Substitutions in a nanobody directed at an ArnR1-like winged helix-turn-helix protein

The target was an ArnR1-like winged helix-turn-helix domain-containing protein from the TACK group, possibly a single domain of it.

Target sequence: MNEESKIRRLLIALAGASGPVTVDYILLHSKLDNPQEFLEILEKRGLVKKIICSEWSPCMNPRYQLTSVEKVYEILAGNLSIKDLEKQSQV

Starting nanobody, numbered sequentially along the chain: QVQLVESGGGLVRTGGSLRLSCAASGSGLLVLGMKWYRQAPGLQREWIATIYNGARPKYASSVEGRFTGSRENEETVYLYLNNLEPEDTAVYYCEVLDVNANRFYWGQGTQVTVSS

Predicted starting complex, target first:
């Protein structure tokens, strides 16, 4: 399975979720062996946000959520390319 | 198999309003958005609106400000057509992308006729 197909499966798994999800949810619903690499790519492109555990949002593991259903829909429809999105700064 | 049904078209006078409906159904269908197109006789199909699941709709410049899209639920969207003009006369289609099948579907369309 090529890289584009793996990213597509990851996006579909996140789009089917009703809220932020763990990597285990993503593994189950995307059938990917190692989604973390692609989650980092998508986060840098601004398509996924990582929700880190904090004192007002305690959790065992970080969760992930799509930032823009609009962009994801247009990517899946073939009207927008991930490579054309601007990288996000790491801070 | 995905099925789409458009409805709500009709004959209306200039300045009038209509509400179009699009209902999608299918086993395992994940709907992230639905699009509205229209086609007048002898013209190319024109995109007019996209109604996303959880984001603001987008519109073609030709209808922005007059047409409003909304989502009733995961399977049904509406398109409110206001201040209709004769040039809005067309068959209106909705389109859905089945993301799991990577396949587009559309219905038979609904006729809108605007008289002067």
């Amino acid at each position: 399975m090529n890289e584009e197909s793996k990213i597509r499966r990851l996006l579909i798994a996140l789009a089917g979720a009703s809220g932020p999800v763990t990597v285990d949810y993503i593994l189950l619903h995307s059938k990917l062996d190692n989604p973390q690499e692609f989650l980092e790519i998508l986060e840098k492109r601004g398509l996924v946000k990582k929700i880190i555990c904090s004192e007002w949002s305690p959790c065992m593991n970080p969760r992930y959520q799509l930032t823009s259903v609009e962009k994801v829909y247009e990517i899946l429809a073939g009207n927008l390319s991930i490579k054309d999105l601007e990288k996000q700064s790491q801070v | 198999q995905v099925q789409l049904v458009e409805s709500g078209g009709g004959l209306v006078r200039t300045g009038g309003s209509l509400r179009l409906s699009c209902a999608a159904s299918g086993s395992g269908l994940l709907v992230l958005g639905m699009k509205w197109y229209r086609q007048a006789p002898g013209l190319q199909r024109e995109w007019i609106a996209t109604i996303y699941n959880g984001a603001r709709p987008k519109y073609a410049s030709s209808v922005e400000g007059r047409f409003t899209g909304s989502r009733e639920n995961e399977e049904t969207v509406y398109l409110y057509l206001n201040n209709l003009e004769p040039e809005d006369t067309a068959v209106y289609y909705c389109e859905v992308l089945d993301v799991n099948a990577n396949r587009f579907y559309w219905g038979q369309g609904t006729q809108v006729t605007v008289s002067s």

All structures were computer models, and the effects on binding were predicted from them rather than measured.

The first variant, G54S in the nanobody's CDR2, had lower predicted affinity than the starting design. G54 had made no consistent contact with the target, and the serine variant could not be placed reliably, so the contacts offered no explanation.

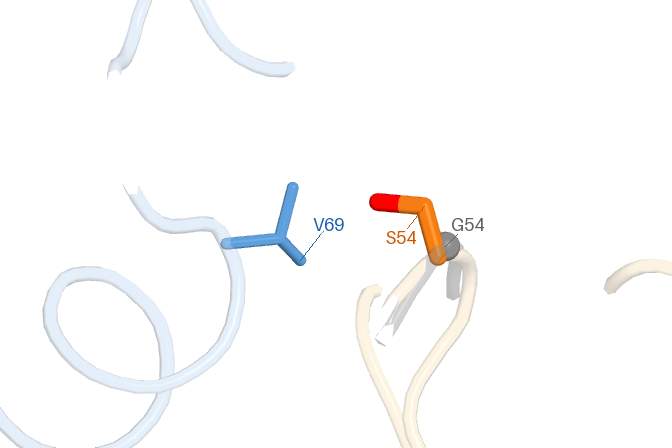
G54S beside target V69, with the old side chain in gray, the new one in orange and the target in blue. Throughout, dashed lines are the polar contacts of just the one model drawn; the text follows the consensus of the predictions, so the two can differ.

With N100R in CDR3, predicted affinity increased, and this variant became the incumbent. Both asparagine and arginine only grazed target I12, leaving the source of the gain unclear.

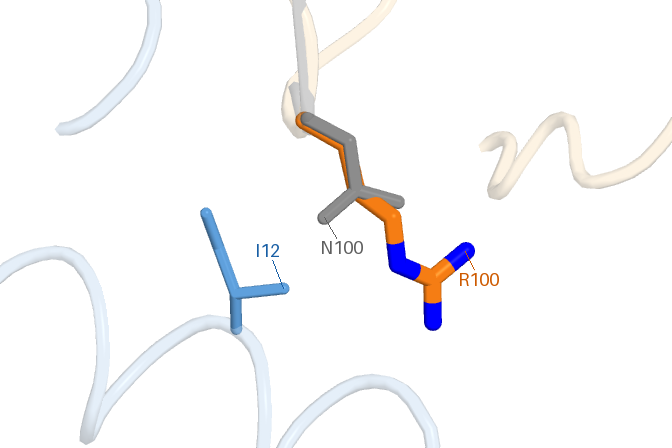
N100R beside target I12.

G33E in CDR1 lowered predicted affinity sharply. The glycine had lain just within reach of target Y73, and no dependable complex emerged with glutamate. A larger, negative side chain may have been hard to accommodate near Y73 and the target's acidic E74.

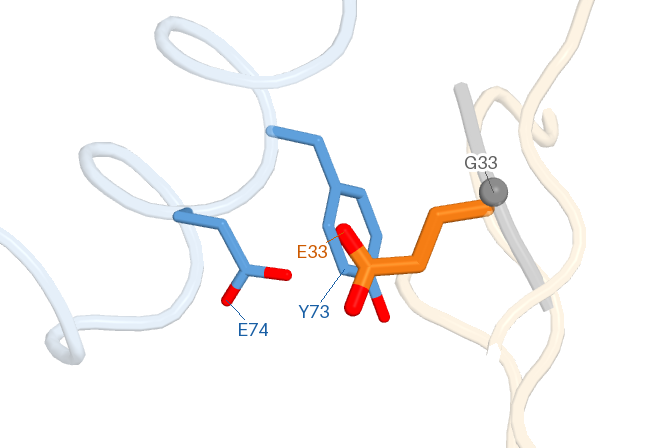
G33E laid onto the earlier design's pose, with target Y73 and E74.

The CDR2 substitution R56Q left predicted affinity essentially unchanged and was not retained. Neither side chain engaged the target steadily in this background.

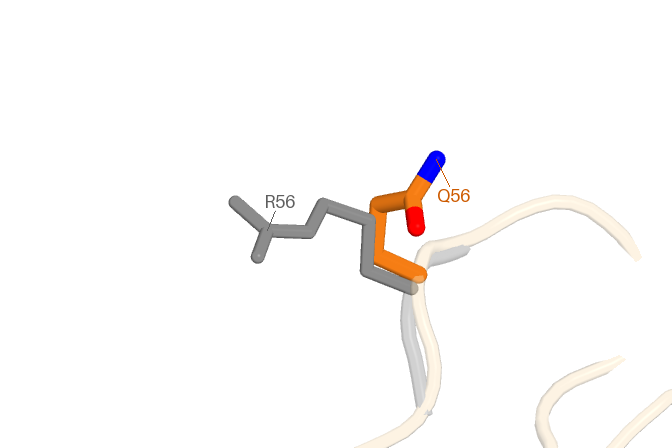
R56Q, with no target residue close enough to be drawn.

When G54S and R56Q were combined, predicted affinity fell below the incumbent's. S54 brushed target V69, which glycine had not, while Q56 remained out of contact. The separate results pointed to the serine as the likelier cause, although no lost interaction accounted for it.

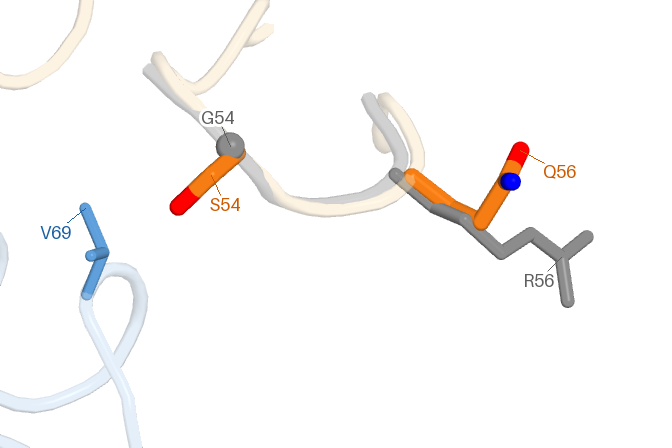
G54S and R56Q, with target V69.

Pairing T50R in CDR2 with L97F in CDR3 produced a large decrease in predicted affinity. T50 had lightly touched target Y73 and E74, and L97 had packed against target Y73, L76 and A77. The variant had no reliable pose. Arginine may have crowded the space beside Y73, but its effect could not be separated from that of phenylalanine.

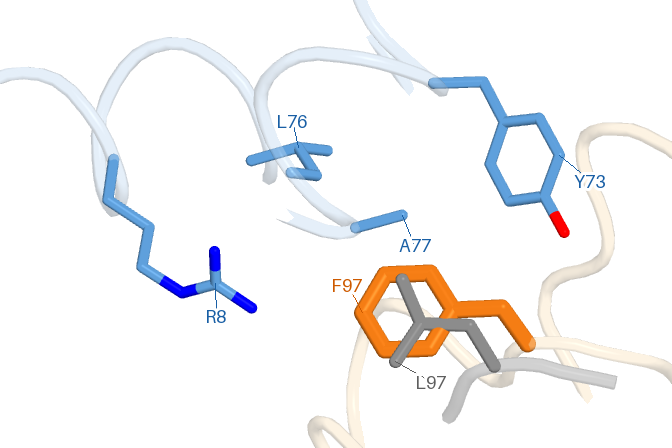
L97F with target R8, Y73, L76 and A77.

Predicted affinity was also much lower for L32V in CDR1 together with Y52A and N53D in CDR2. L32 had rested on target A15 and Y73, and N53 had skimmed target V69. Y52 had packed against target E70, Y73 and E74 and hydrogen-bonded to E74. No convincing complex was obtained. Shortening the leucine and tyrosine plausibly removed important packing, while aspartate added negative charge near an acidic surface.

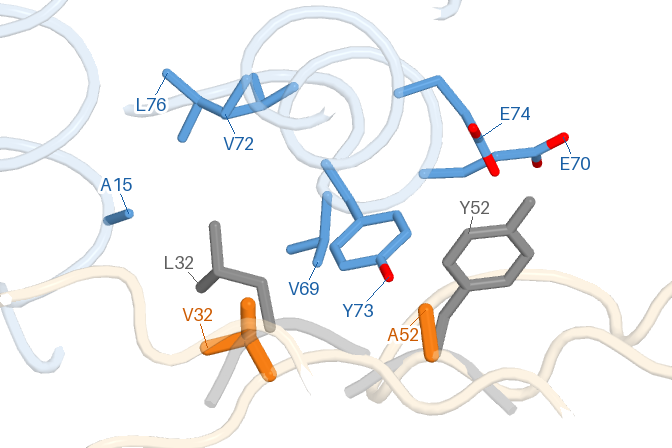
L32V and Y52A laid onto the earlier design's pose, with target A15, V69, E70, V72, Y73, E74 and L76.

The combination of G54S and P57T in CDR2 with L97Y in CDR3 raised predicted affinity and became the incumbent. Y97 kept the leucine's packing against target Y73, L76 and A77, and added hydrogen bonds to target R8 and the backbone of L76. S54 now hydrogen-bonded to target E70, whereas position 57 stayed out of contact. Elsewhere, nanobody L32 gained packing on target V72 and nanobody R56 on E70, while nanobody K58 lost its salt bridge to E70 and nanobody V99 its packing on target I12. Tyrosine seemed well suited to a hydrophobic patch with a polar rim, but no substitution could be credited individually.

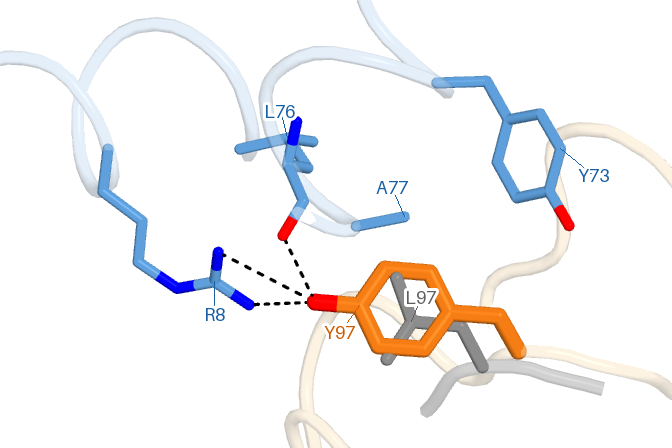
L97Y with target R8, Y73, L76 and A77.

T50S in CDR2 and F104K in CDR3 together increased predicted affinity, and both passed into the new incumbent. Serine gave up threonine's faint contact with target Y73 and E74, and lysine only grazed target A77, where phenylalanine had packed. Nanobody S54 settled against target V69, while nanobody Y52 lost its packing on E74 but kept the hydrogen bond. These shifts did not clearly explain the gain, though they suggested that the ring at 104 was dispensable.

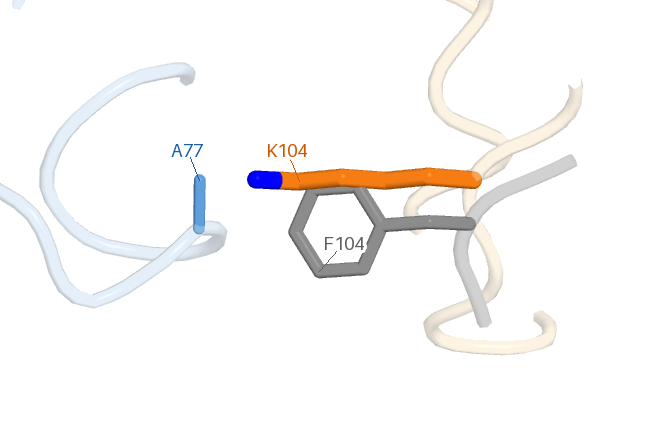
F104K beside target A77.

For L30R in CDR1 with R56Y in CDR2, predicted affinity dropped steeply, and the pose was uncertain. L30 had covered target A15 and G16, a small nonpolar surface probably ill suited to a charged group. R56, uninvolved earlier, by now packed against target E70 and formed a salt bridge with it, which tyrosine could not reproduce. Either change could have been responsible.

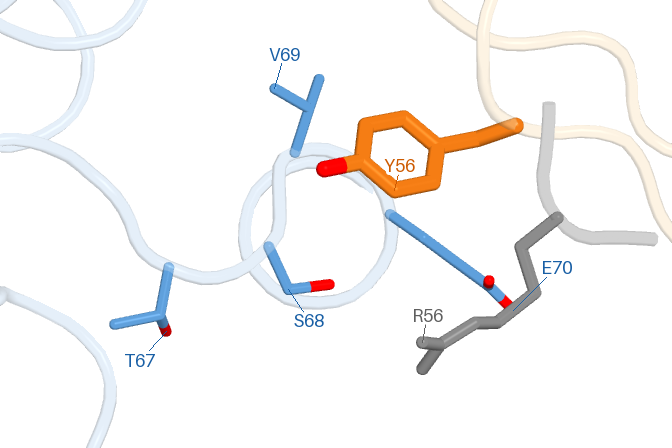
R56Y with target T67, S68, V69 and E70.

On its own, N102Y in CDR3 caused a large fall in predicted affinity. Asparagine had both packed against target R8 and hydrogen-bonded to it, whereas tyrosine kept only the packing. A compact amide apparently presented an acceptor to the arginine in a way that the bulky ring could not.

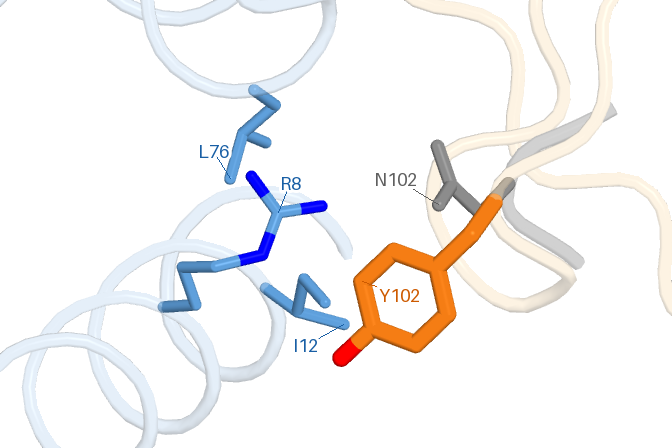
N102Y with target R8, I12 and L76.

A variant carrying Y52V in CDR2 and E95R in CDR3 had far lower predicted affinity and no trustworthy pose. Valine could supply neither the tyrosine's reach across target E70 and Y73 nor its hydrogen bond to target E74. E95 had scarcely touched Y73, but reversing its charge may also have disturbed the surroundings.

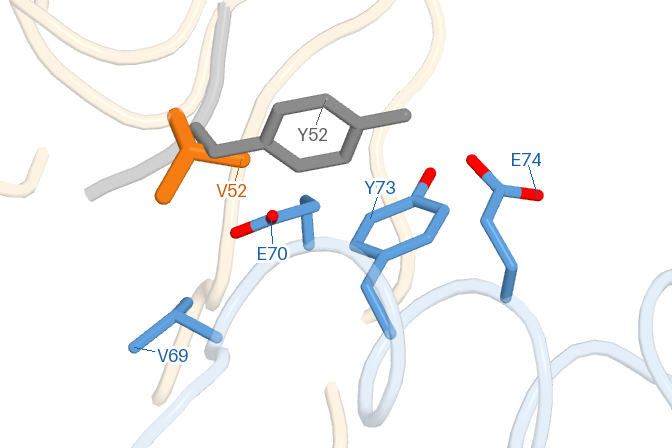
Y52V laid onto the earlier design's pose, with target V69, E70, Y73 and E74.

S54L in CDR2 with N102F in CDR3 likewise decreased predicted affinity greatly. The serine had packed on target V69 and the asparagine had bonded to target R8, but the new variant could not be positioned with confidence. Phenylalanine cannot replace that hydrogen bond, so the result agreed with N102Y, although leucine may have contributed.

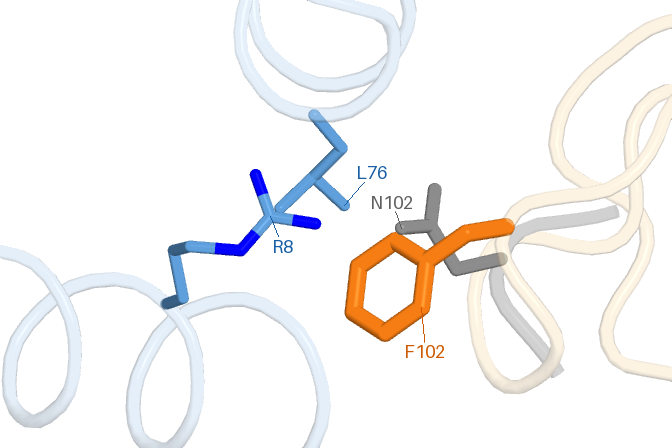
N102F with target R8 and L76.

Introducing L32T and G33E into CDR1 left predicted affinity far below the incumbent's, again without a reliable complex. L32 had been nestled among target A15, V69, V72 and Y73, which the shorter, polar threonine would probably cover poorly. However, G33E, next to Y73, had already been very damaging alone, so the cost of threonine remained unknown.

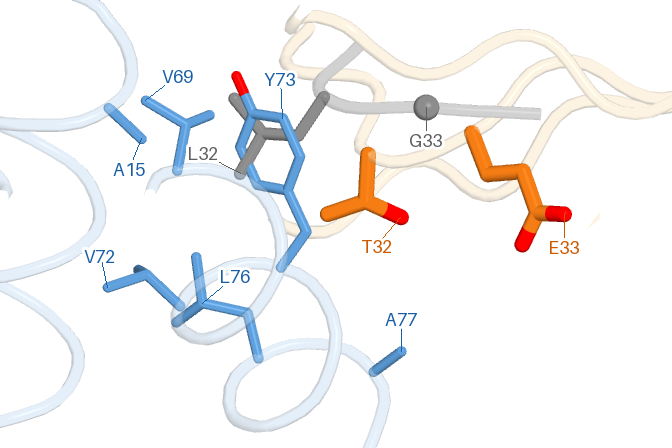
L32T and G33E with target A15, V69, V72, Y73, L76 and A77.

Predicted affinity decreased with K35N in CDR1. Lysine had lain against target Y73 and formed a salt bridge with target E74, while asparagine made only a hydrogen bond to Y73. Nanobody V99 regained target I12, but nanobody L32 lost its packing on target V69 and V72, as did nanobody S54 on V69. The lysine's length and charge thus appeared to help seat the binder on this helix.

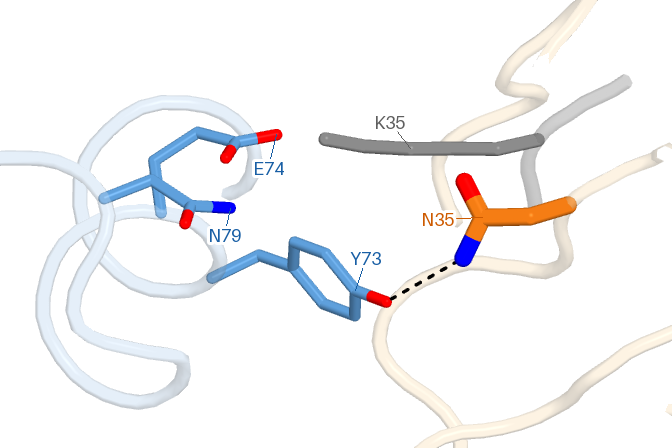
K35N with target Y73, E74 and N79.

L30I in CDR1, combined with Y97M and N102Q in CDR3, gave lower predicted affinity. Isoleucine preserved the packing on target A15 and G16. Methionine still covered target Y73, L76 and A77 but lacked the hydrogen bond to the L76 backbone. Glutamine kept a hydrogen bond to target R8 while its packing moved from R8 to I12. Nanobody V99 also gained packing on I12 but lost its backbone hydrogen bond to R8, and nanobody S54 no longer packed on target V69. The missing hydrogen bonds may have outweighed the new packing, though the substitutions were not isolated.

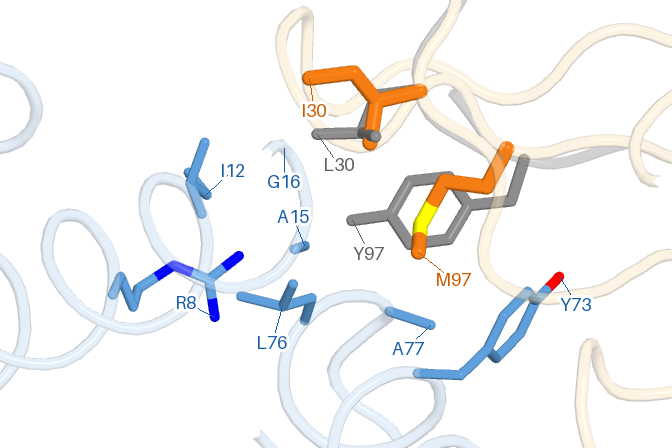
Y97M and L30I with target R8, I12, A15, G16, Y73, L76 and A77.

The best design overall carried T50S, G54S, P57T, L97Y, N100R and F104K. Its predicted affinity was much higher than that of the starting nanobody, and its interface was modelled with moderate confidence.

Final sequence: QVQLVESGGGLVRTGGSLRLSCAASGSGLLVLGMKWYRQAPGLQREWIASIYNSARTKYASSVEGRFTGSRENEETVYLYLNNLEPEDTAVYYCEVYDVRANRKYWGQGTQVTVSS

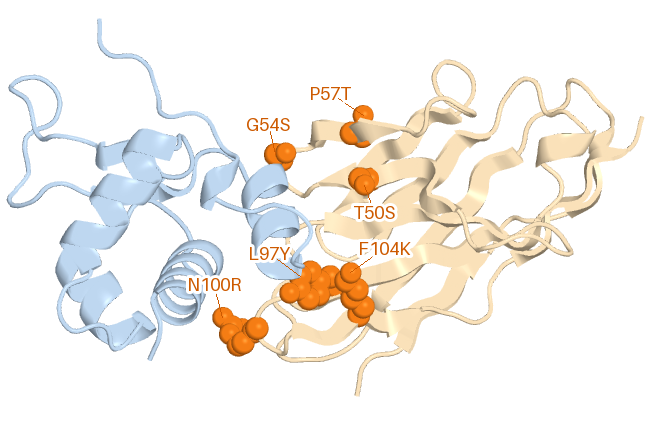
The final complex, with the target in pale blue, the nanobody in pale orange and the side chains that differ from the start as orange spheres.

Taken together, the predictions favored hydrophobic packing on the target's helices, bordered by well-placed polar groups. Aliphatic side chains at nanobody positions 30 and 32 covered target A15 and G16 and the patch around V69, V72 and Y73. Nanobody Y52 and Y97 both packed on Y73 while hydrogen-bonding to target E74 and the L76 backbone, respectively. Positive side chains at nanobody 35 and 56 paired with target E74 and E70, and target R8 was held by the backbone of nanobody V99 and a compact amide at 102. Arginine at 100 was favored for reasons the contacts did not reveal, and serine at 54 only in combination.

The single substitutions argued most directly against glutamate at nanobody position 33, an aromatic ring at 102 and loss of the lysine at 35. Less certainly, because they occurred only in combinations, the predictions also disfavored smaller side chains at 32 and 52 and arginine at 30, 50 or 95.